# Reading a nanobody interface, one mutation at a time

The target is a heparinase II/III-like C-terminal domain-containing protein from Caulobacteraceae; the sequence shown may be only one domain of it.

Target sequence: MAIRFHLAPNVRATIARDQRSVLIQGPTTPAWWLRNDAAEVAIEHSVHYEDGLPRQTSQVVLRARAPAGAGARIRWKLAQVPPQA

The binder is a nanobody, numbered sequentially along the chain shown rather than by an antibody scheme.

Starting binder sequence: QVQLVESGGGLVQAGGSLRLSCAASGRTSSINAMGWFRQAPGKEREFVAAIEWSDGDTYYADSVKGRFTISRDNAKNTVYLQMNSLKPEDTAVYYCAAFVLSRRGGDFHITFYWGQGTQVTVSS

Every structure here is a computed model, and whether a mutation helped, hurt or did nothing was also judged by computation, not measured.

## The site

In the starting model, the long CDR3 did most of the work. Binder F108 and I110 lay along the target strand I3–L7, both making backbone-to-backbone hydrogen bonds, F108 with R4 and H6, I110 with H6 and A8. Binder D107 hydrogen-bonded to H6. Nearby, binder F99 and L101 covered a greasy patch that included target W32, W76 and L78. CDR1 residues N32 and A33 also touched W32, while CDR2 residue Y59 reached Q80, P82 and P83. Framework residues F37 and F47 met the target's proline-containing loops. This design was the first baseline.

## N32Y

Binder N32, in CDR1, rested against target W32. The mutation replaced a small polar side chain with a large aromatic one. N32Y is worth a look, because it was predicted to impair binding to the target severely. The baseline stayed as it was. The model gave no reliable placement for Y32, so its contacts cannot explain the result; perhaps the bulkier ring was poorly accommodated in this version of the interface.

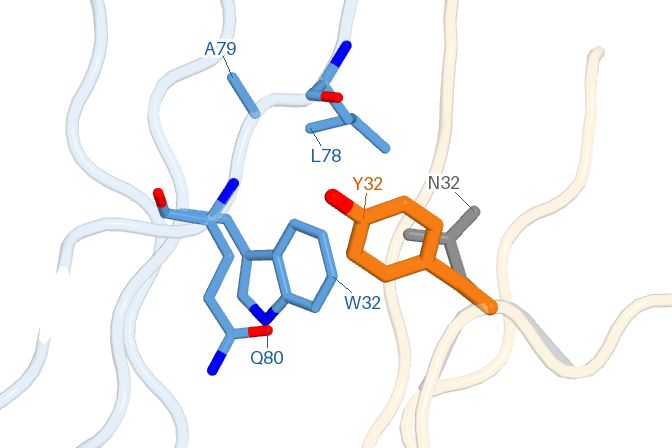
N32Y laid onto the earlier design's pose, with the old side chain in gray, the new one in orange and target residues W32, L78, A79 and Q80 in blue. In every panel, a dashed line is a polar contact in that particular model; the text counts only contacts that most of the models share.

## Y59D and L101A

This variant carried two mutations. Binder Y59, in CDR2, touched target Q80, P82 and P83; binder L101, in CDR3, sat on F5, W76 and L78. Relative to the baseline, the pair seemed, in the modelling, to strongly disfavor complex formation with the target, and it was not kept. Neither new residue could be placed with confidence. L101A removed nonpolar bulk and Y59D swapped a ring for a negative charge; either could have hurt, and this variant cannot separate them.

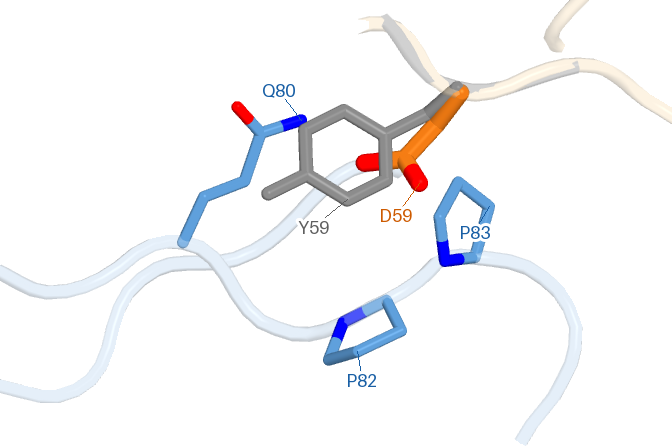
Y59D laid onto the earlier design's pose, with target residues Q80, P82 and P83.

## F112G

Binder F112, near the end of CDR3, touched target G26 and P27. Glycine has no side chain to offer in its place. Introducing F112G into the binder sharply lowered its predicted affinity for the target, so the baseline was unchanged. No dependable pose emerged around G112. The likely reason is the loss of the whole aromatic surface, perhaps along with a looser loop, since glycine is unusually flexible.

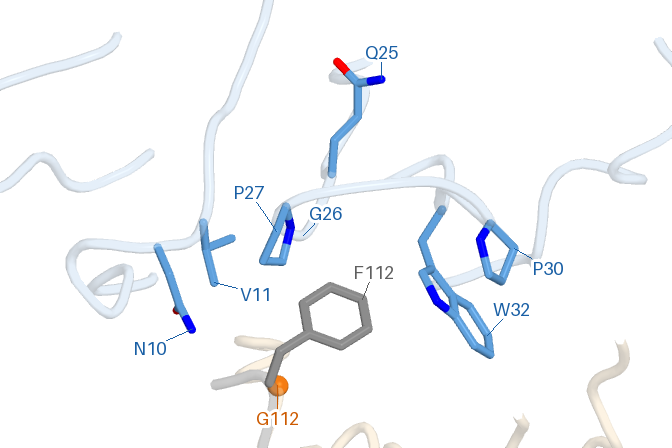
F112G laid onto the earlier design's pose, with target residues N10, V11, Q25, G26, P27, P30 and W32.

## F108L

Binder F108, in CDR3, packed against target I3, F5 and W76, while its backbone hydrogen-bonded with R4 and H6. Leucine is also nonpolar, but smaller and not aromatic. Upon F108L, the complex with the target was predicted to form less readily, and the mutation was dropped. The contacts of L108 could not be modelled reliably. A plausible reading is that leucine could not replace the ring's broad surface beside F5 and W76.

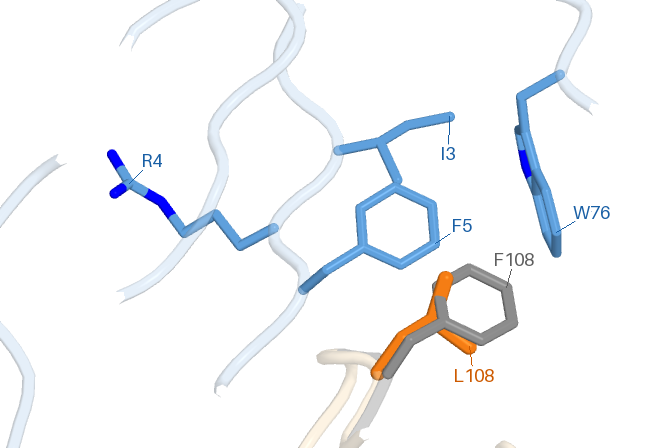
F108L, with target residues I3, R4, F5 and W76.

## F99W and L101I

Both mutations were in CDR3 and both kept the side chains largely nonpolar. Binder F99 touched target W32 and L78; L101 touched F5, W76 and L78. The pair is worth a look, because it was not predicted to move binding to the target noticeably. The baseline stood. W99 now met I24, T29 and W32, and I101 kept W76 and L78 but lost F5. Elsewhere, binder E52 formed a salt bridge with target K77, while I110 lost I24. Gains and losses may have roughly cancelled.

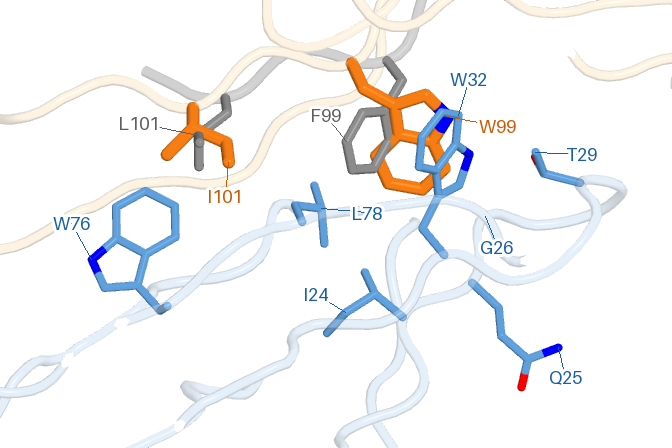
F99W and L101I, with target residues I24, Q25, G26, T29, W32, W76 and L78.

## N32Y and H109F

N32Y returned, this time alongside H109F in CDR3. In the baseline, N32 touched target W32 and H109 touched H6. Relative to that baseline, the pair seemed, in the modelling, to favor complex formation with the target, so both mutations were carried forward. Y32 touched W32 and L78, and its side chain hydrogen-bonded to the backbone of L78; F109 still met H6. The extra reach of Y32 probably helped, but H109F was never tested alone, so the credit cannot be divided.

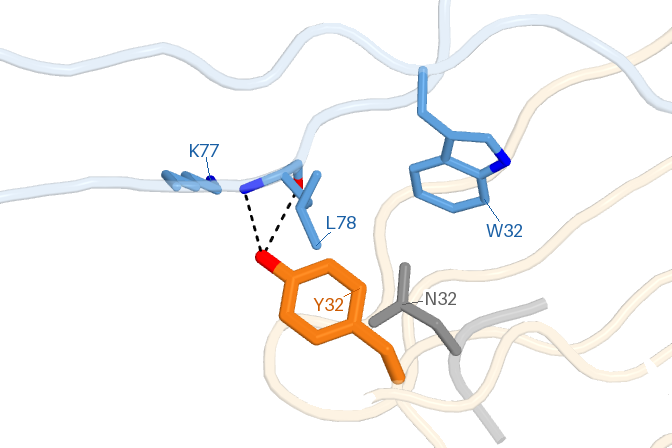
N32Y, with target residues W32, K77 and L78.

## F109N

Binder F109, now part of the baseline, lay against target H6. Asparagine is smaller and polar. Introducing F109N into the binder lowered its predicted affinity for the target, and F109 was retained. N109 made only slight contact with H6. Binder R104 moved in, touching H6 and hydrogen-bonding to the backbone of V47, but this apparently did not compensate for the lost aromatic surface.

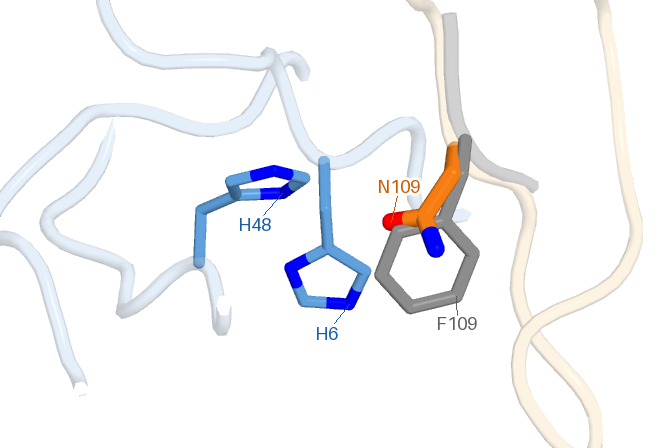
F109N, with target residues H6 and H48.

## F112Y

In the current baseline, binder F112 touched target V11 and W32. Tyrosine keeps the ring and adds a hydroxyl. Upon F112Y, the complex with the target was predicted to form about as readily, and the baseline did not change. Y112 hydrogen-bonded to W32 and to the backbone of P30. These new polar contacts may simply have offset the nonpolar ones they replaced.

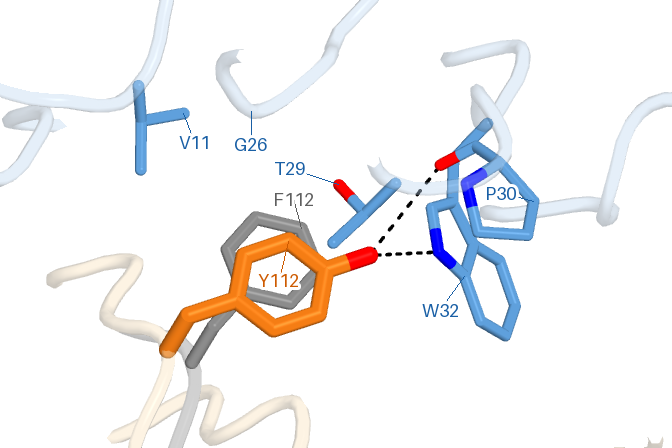
F112Y, with target residues V11, G26, T29, P30 and W32.

## D107E

Binder D107, in CDR3, touched target R4 and H6 and hydrogen-bonded to H6. Glutamate carries the same negative charge on a slightly longer side chain. D107E is worth a look, because it was not predicted to move binding to the target appreciably. D107 stayed in the baseline. E107 reproduced every one of the old contacts, which suggests that the acid matters more here than its exact length.

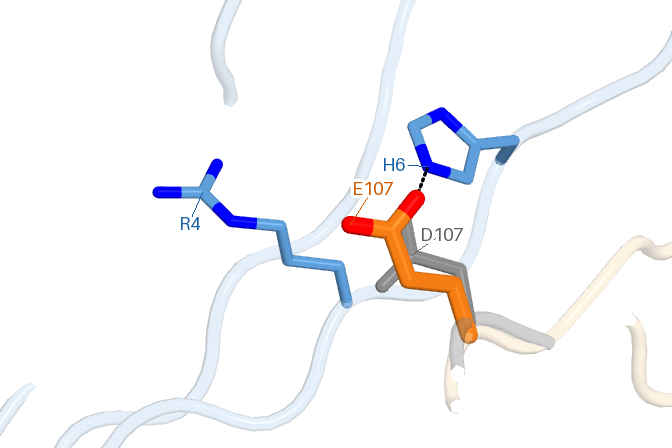
D107E, with target residues R4 and H6.

## F109Y

Binder F109 again touched target H6, and this mutation added a hydroxyl to its ring. Relative to the baseline, F109Y seemed, in the modelling, to leave complex formation with the target unaffected, and F109 was kept. Y109 still lay against H6, although E52 lost its contact with W32. Keeping an aromatic ring beside H6 probably explains the small effect.

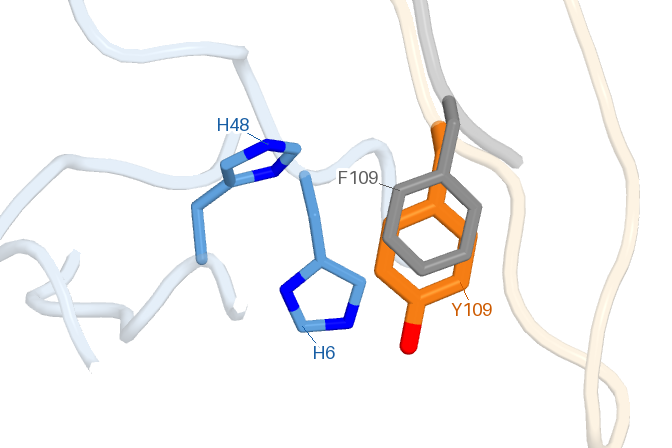
F109Y, with target residues H6 and H48.

## Y59T

In this baseline, binder Y59 touched only Q80 on the target. Threonine is much smaller but, like tyrosine, uncharged and bearing a hydroxyl. Introducing Y59T into the binder left its predicted affinity for the target about the same, and Y59 remained. T59 touched P83 instead of Q80. With so little contact at stake, a large side chain was perhaps not needed here.

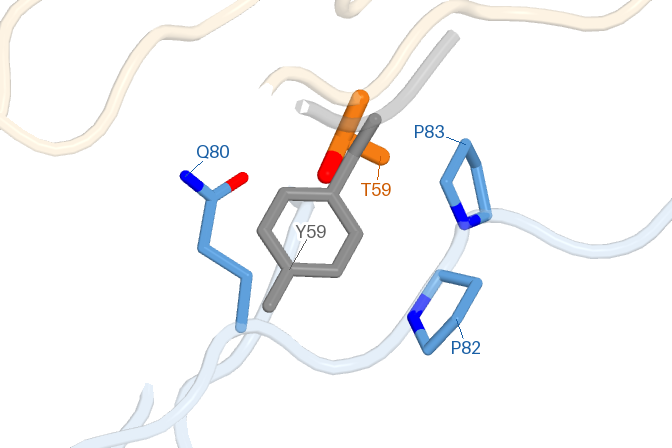
Y59T, with target residues Q80, P82 and P83.

## A97N

Binder A97, at the start of CDR3, had no steady contact with the target. Asparagine is larger and polar. Upon A97N, the complex with the target was predicted to form more readily, and N97 joined the baseline. Yet N97 only grazed T29 and P30. Binder W114 gained T28, while F47 lost P30. Contacts this modest do not fully explain the improvement.

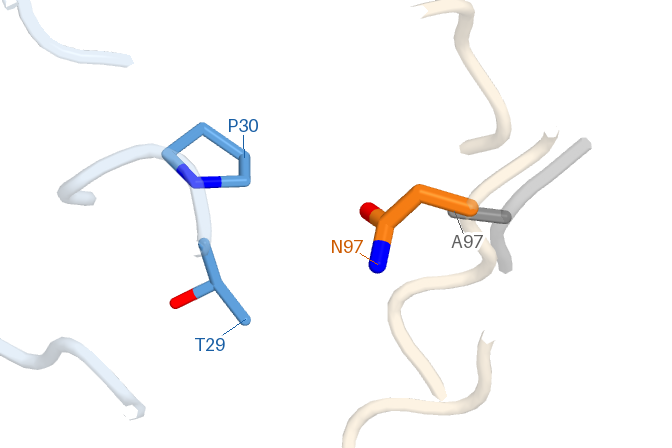
A97N, with target residues T29 and P30.

## A33I

Binder A33, in CDR1, touched target W32. Isoleucine is also nonpolar but considerably bulkier. A33I is worth a look, because it was predicted to impair binding to the target, and A33 was kept. I33 still touched W32, but its neighbors lost ground: Y32 lost W32, L101 lost L78 and W114 lost T28. The added bulk may have crowded them out.

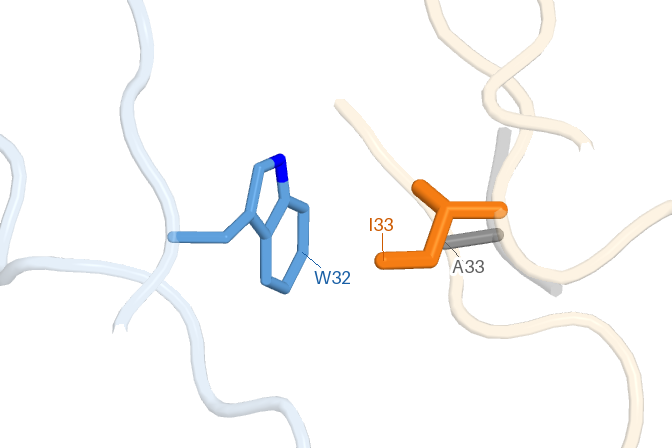
A33I, with target residue W32.

## F99Y

Binder F99 touched target W32 and L78. Tyrosine has nearly the same shape, plus a hydroxyl. Relative to the baseline, F99Y seemed, in the modelling, to strongly disfavor complex formation with the target, and it was rejected. Y99 hydrogen-bonded to T29 and still touched W32, but L78 was lost, as was the contact between I110 and I24. A polar group probably sits badly in this nonpolar patch.

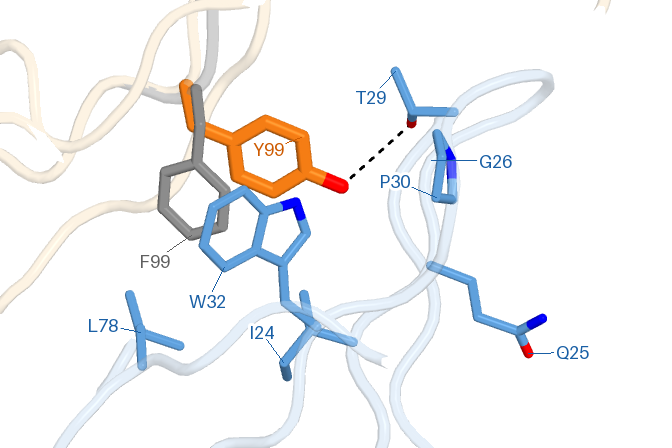
F99Y, with target residues I24, Q25, G26, T29, P30, W32 and L78.

## N97S and F99H

Here N97, which grazed target T29 and P30, became serine, and F99, which touched W32 and L78, became histidine. Introducing both into the binder lowered its predicted affinity for the target, so neither was kept. S97 had no steady contact, and H99 held W32 but not L78. Y32 also lost its hydrogen bond to the L78 backbone. The more polar H99 may have suited the patch poorly, but the two effects cannot be separated.

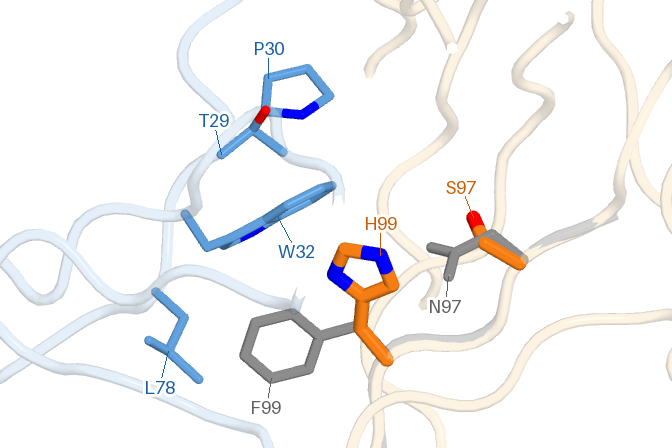
F99H and N97S, with target residues T29, P30, W32 and L78.

## F99L

Binder F99 still touched target W32 and L78. Leucine gives up the ring but stays fully nonpolar. Upon F99L, the complex with the target was predicted to form more readily, and L99 entered the baseline. L99 kept both contacts. Binder E52 and D57 each formed a salt bridge with K77, and I110 exchanged I24 for L78. A compact, nonpolar side chain apparently fits here, and the new charge pairs may have contributed.

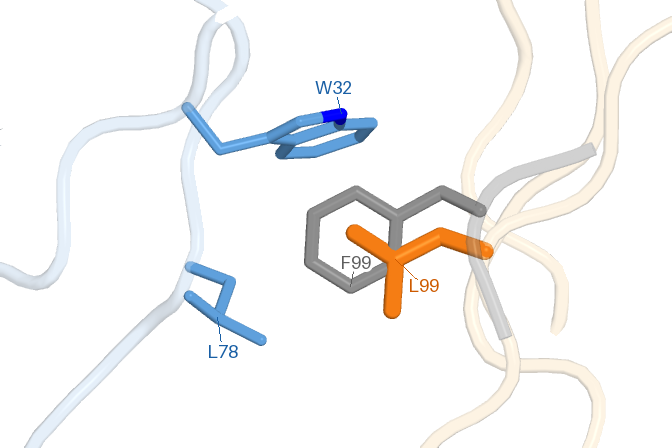
F99L, with target residues W32 and L78.

## A33H and E52N

Binder A33 touched target W32, and E52 held its salt bridge with K77. This variant made the first larger and polar and removed the second's charge. The pair is worth a look, because it was predicted to impair binding to the target; the baseline stayed. H33 still touched W32, but N52 only skimmed K77 and L78. Losing the salt bridge is a likely cause, though H33 may share the blame.

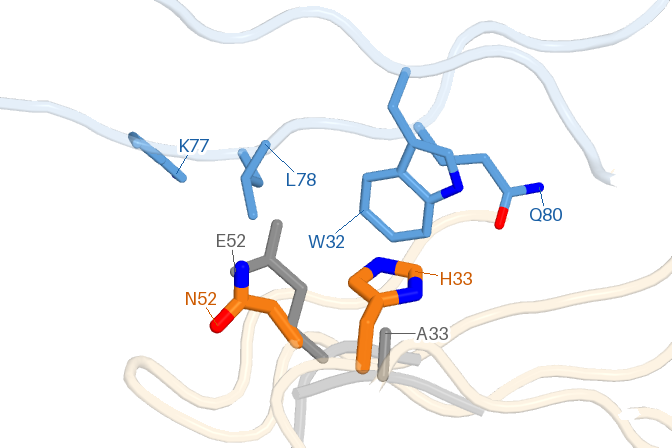
A33H and E52N, with target residues W32, K77, L78 and Q80.

## The final design

The best design carried N32Y, A97N, F99L and H109F, and was predicted to be far better than the start, with moderate confidence in its modelled interface.

Final binder sequence: QVQLVESGGGLVQAGGSLRLSCAASGRTSSIYAMGWFRQAPGKEREFVAAIEWSDGDTYYADSVKGRFTISRDNAKNTVYLQMNSLKPEDTAVYYCNALVLSRRGGDFFITFYWGQGTQVTVSS

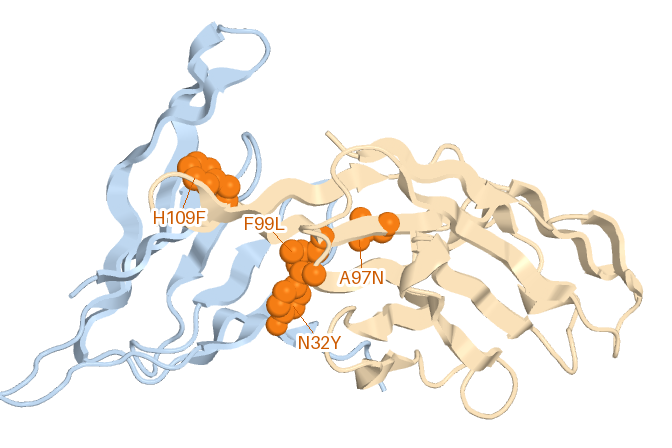
The whole final complex, with the target in pale blue, the binder in pale orange and the side chains that differ from the start as orange spheres.

## What this target wants from a binder

The predictions favor a CDR3 that lies along the target's I3–A8 stretch, anchored by the backbones of F108 and I110. Position 108 favors phenylalanine over leucine. Position 107 favors an acid facing R4 and H6, and either length serves. Position 109 favors an aromatic ring beside H6, not asparagine.

Around W32 and L78, position 99 favors nonpolar side chains, leucine best of those tried; tyrosine was strongly disfavored, and histidine fared poorly alongside N97S. Position 101 seems to want a nonpolar residue with some bulk, though both of its mutations came with partners. Position 112 favors an aromatic ring and should not be glycine.

In CDR1, position 33 favors small alanine. Tyrosine at 32 is favored alongside F109, but was strongly disfavored in the starting design, a reminder that a mutation's value depends on its surroundings. In CDR2, an acid at 52 can pair with K77, though its loss was tested only together with A33H. Position 59 appears tolerant of threonine; its aspartate was tried only with L101A. Asparagine at 97 is favored over alanine, for reasons the contacts leave open.

Overall, the predictions favor nonpolar surface against W32, W76 and L78, and acids near H6 and K77. They warn against polar groups at position 99, extra bulk at 33 and lost aromatic surface at 108, 109 or 112.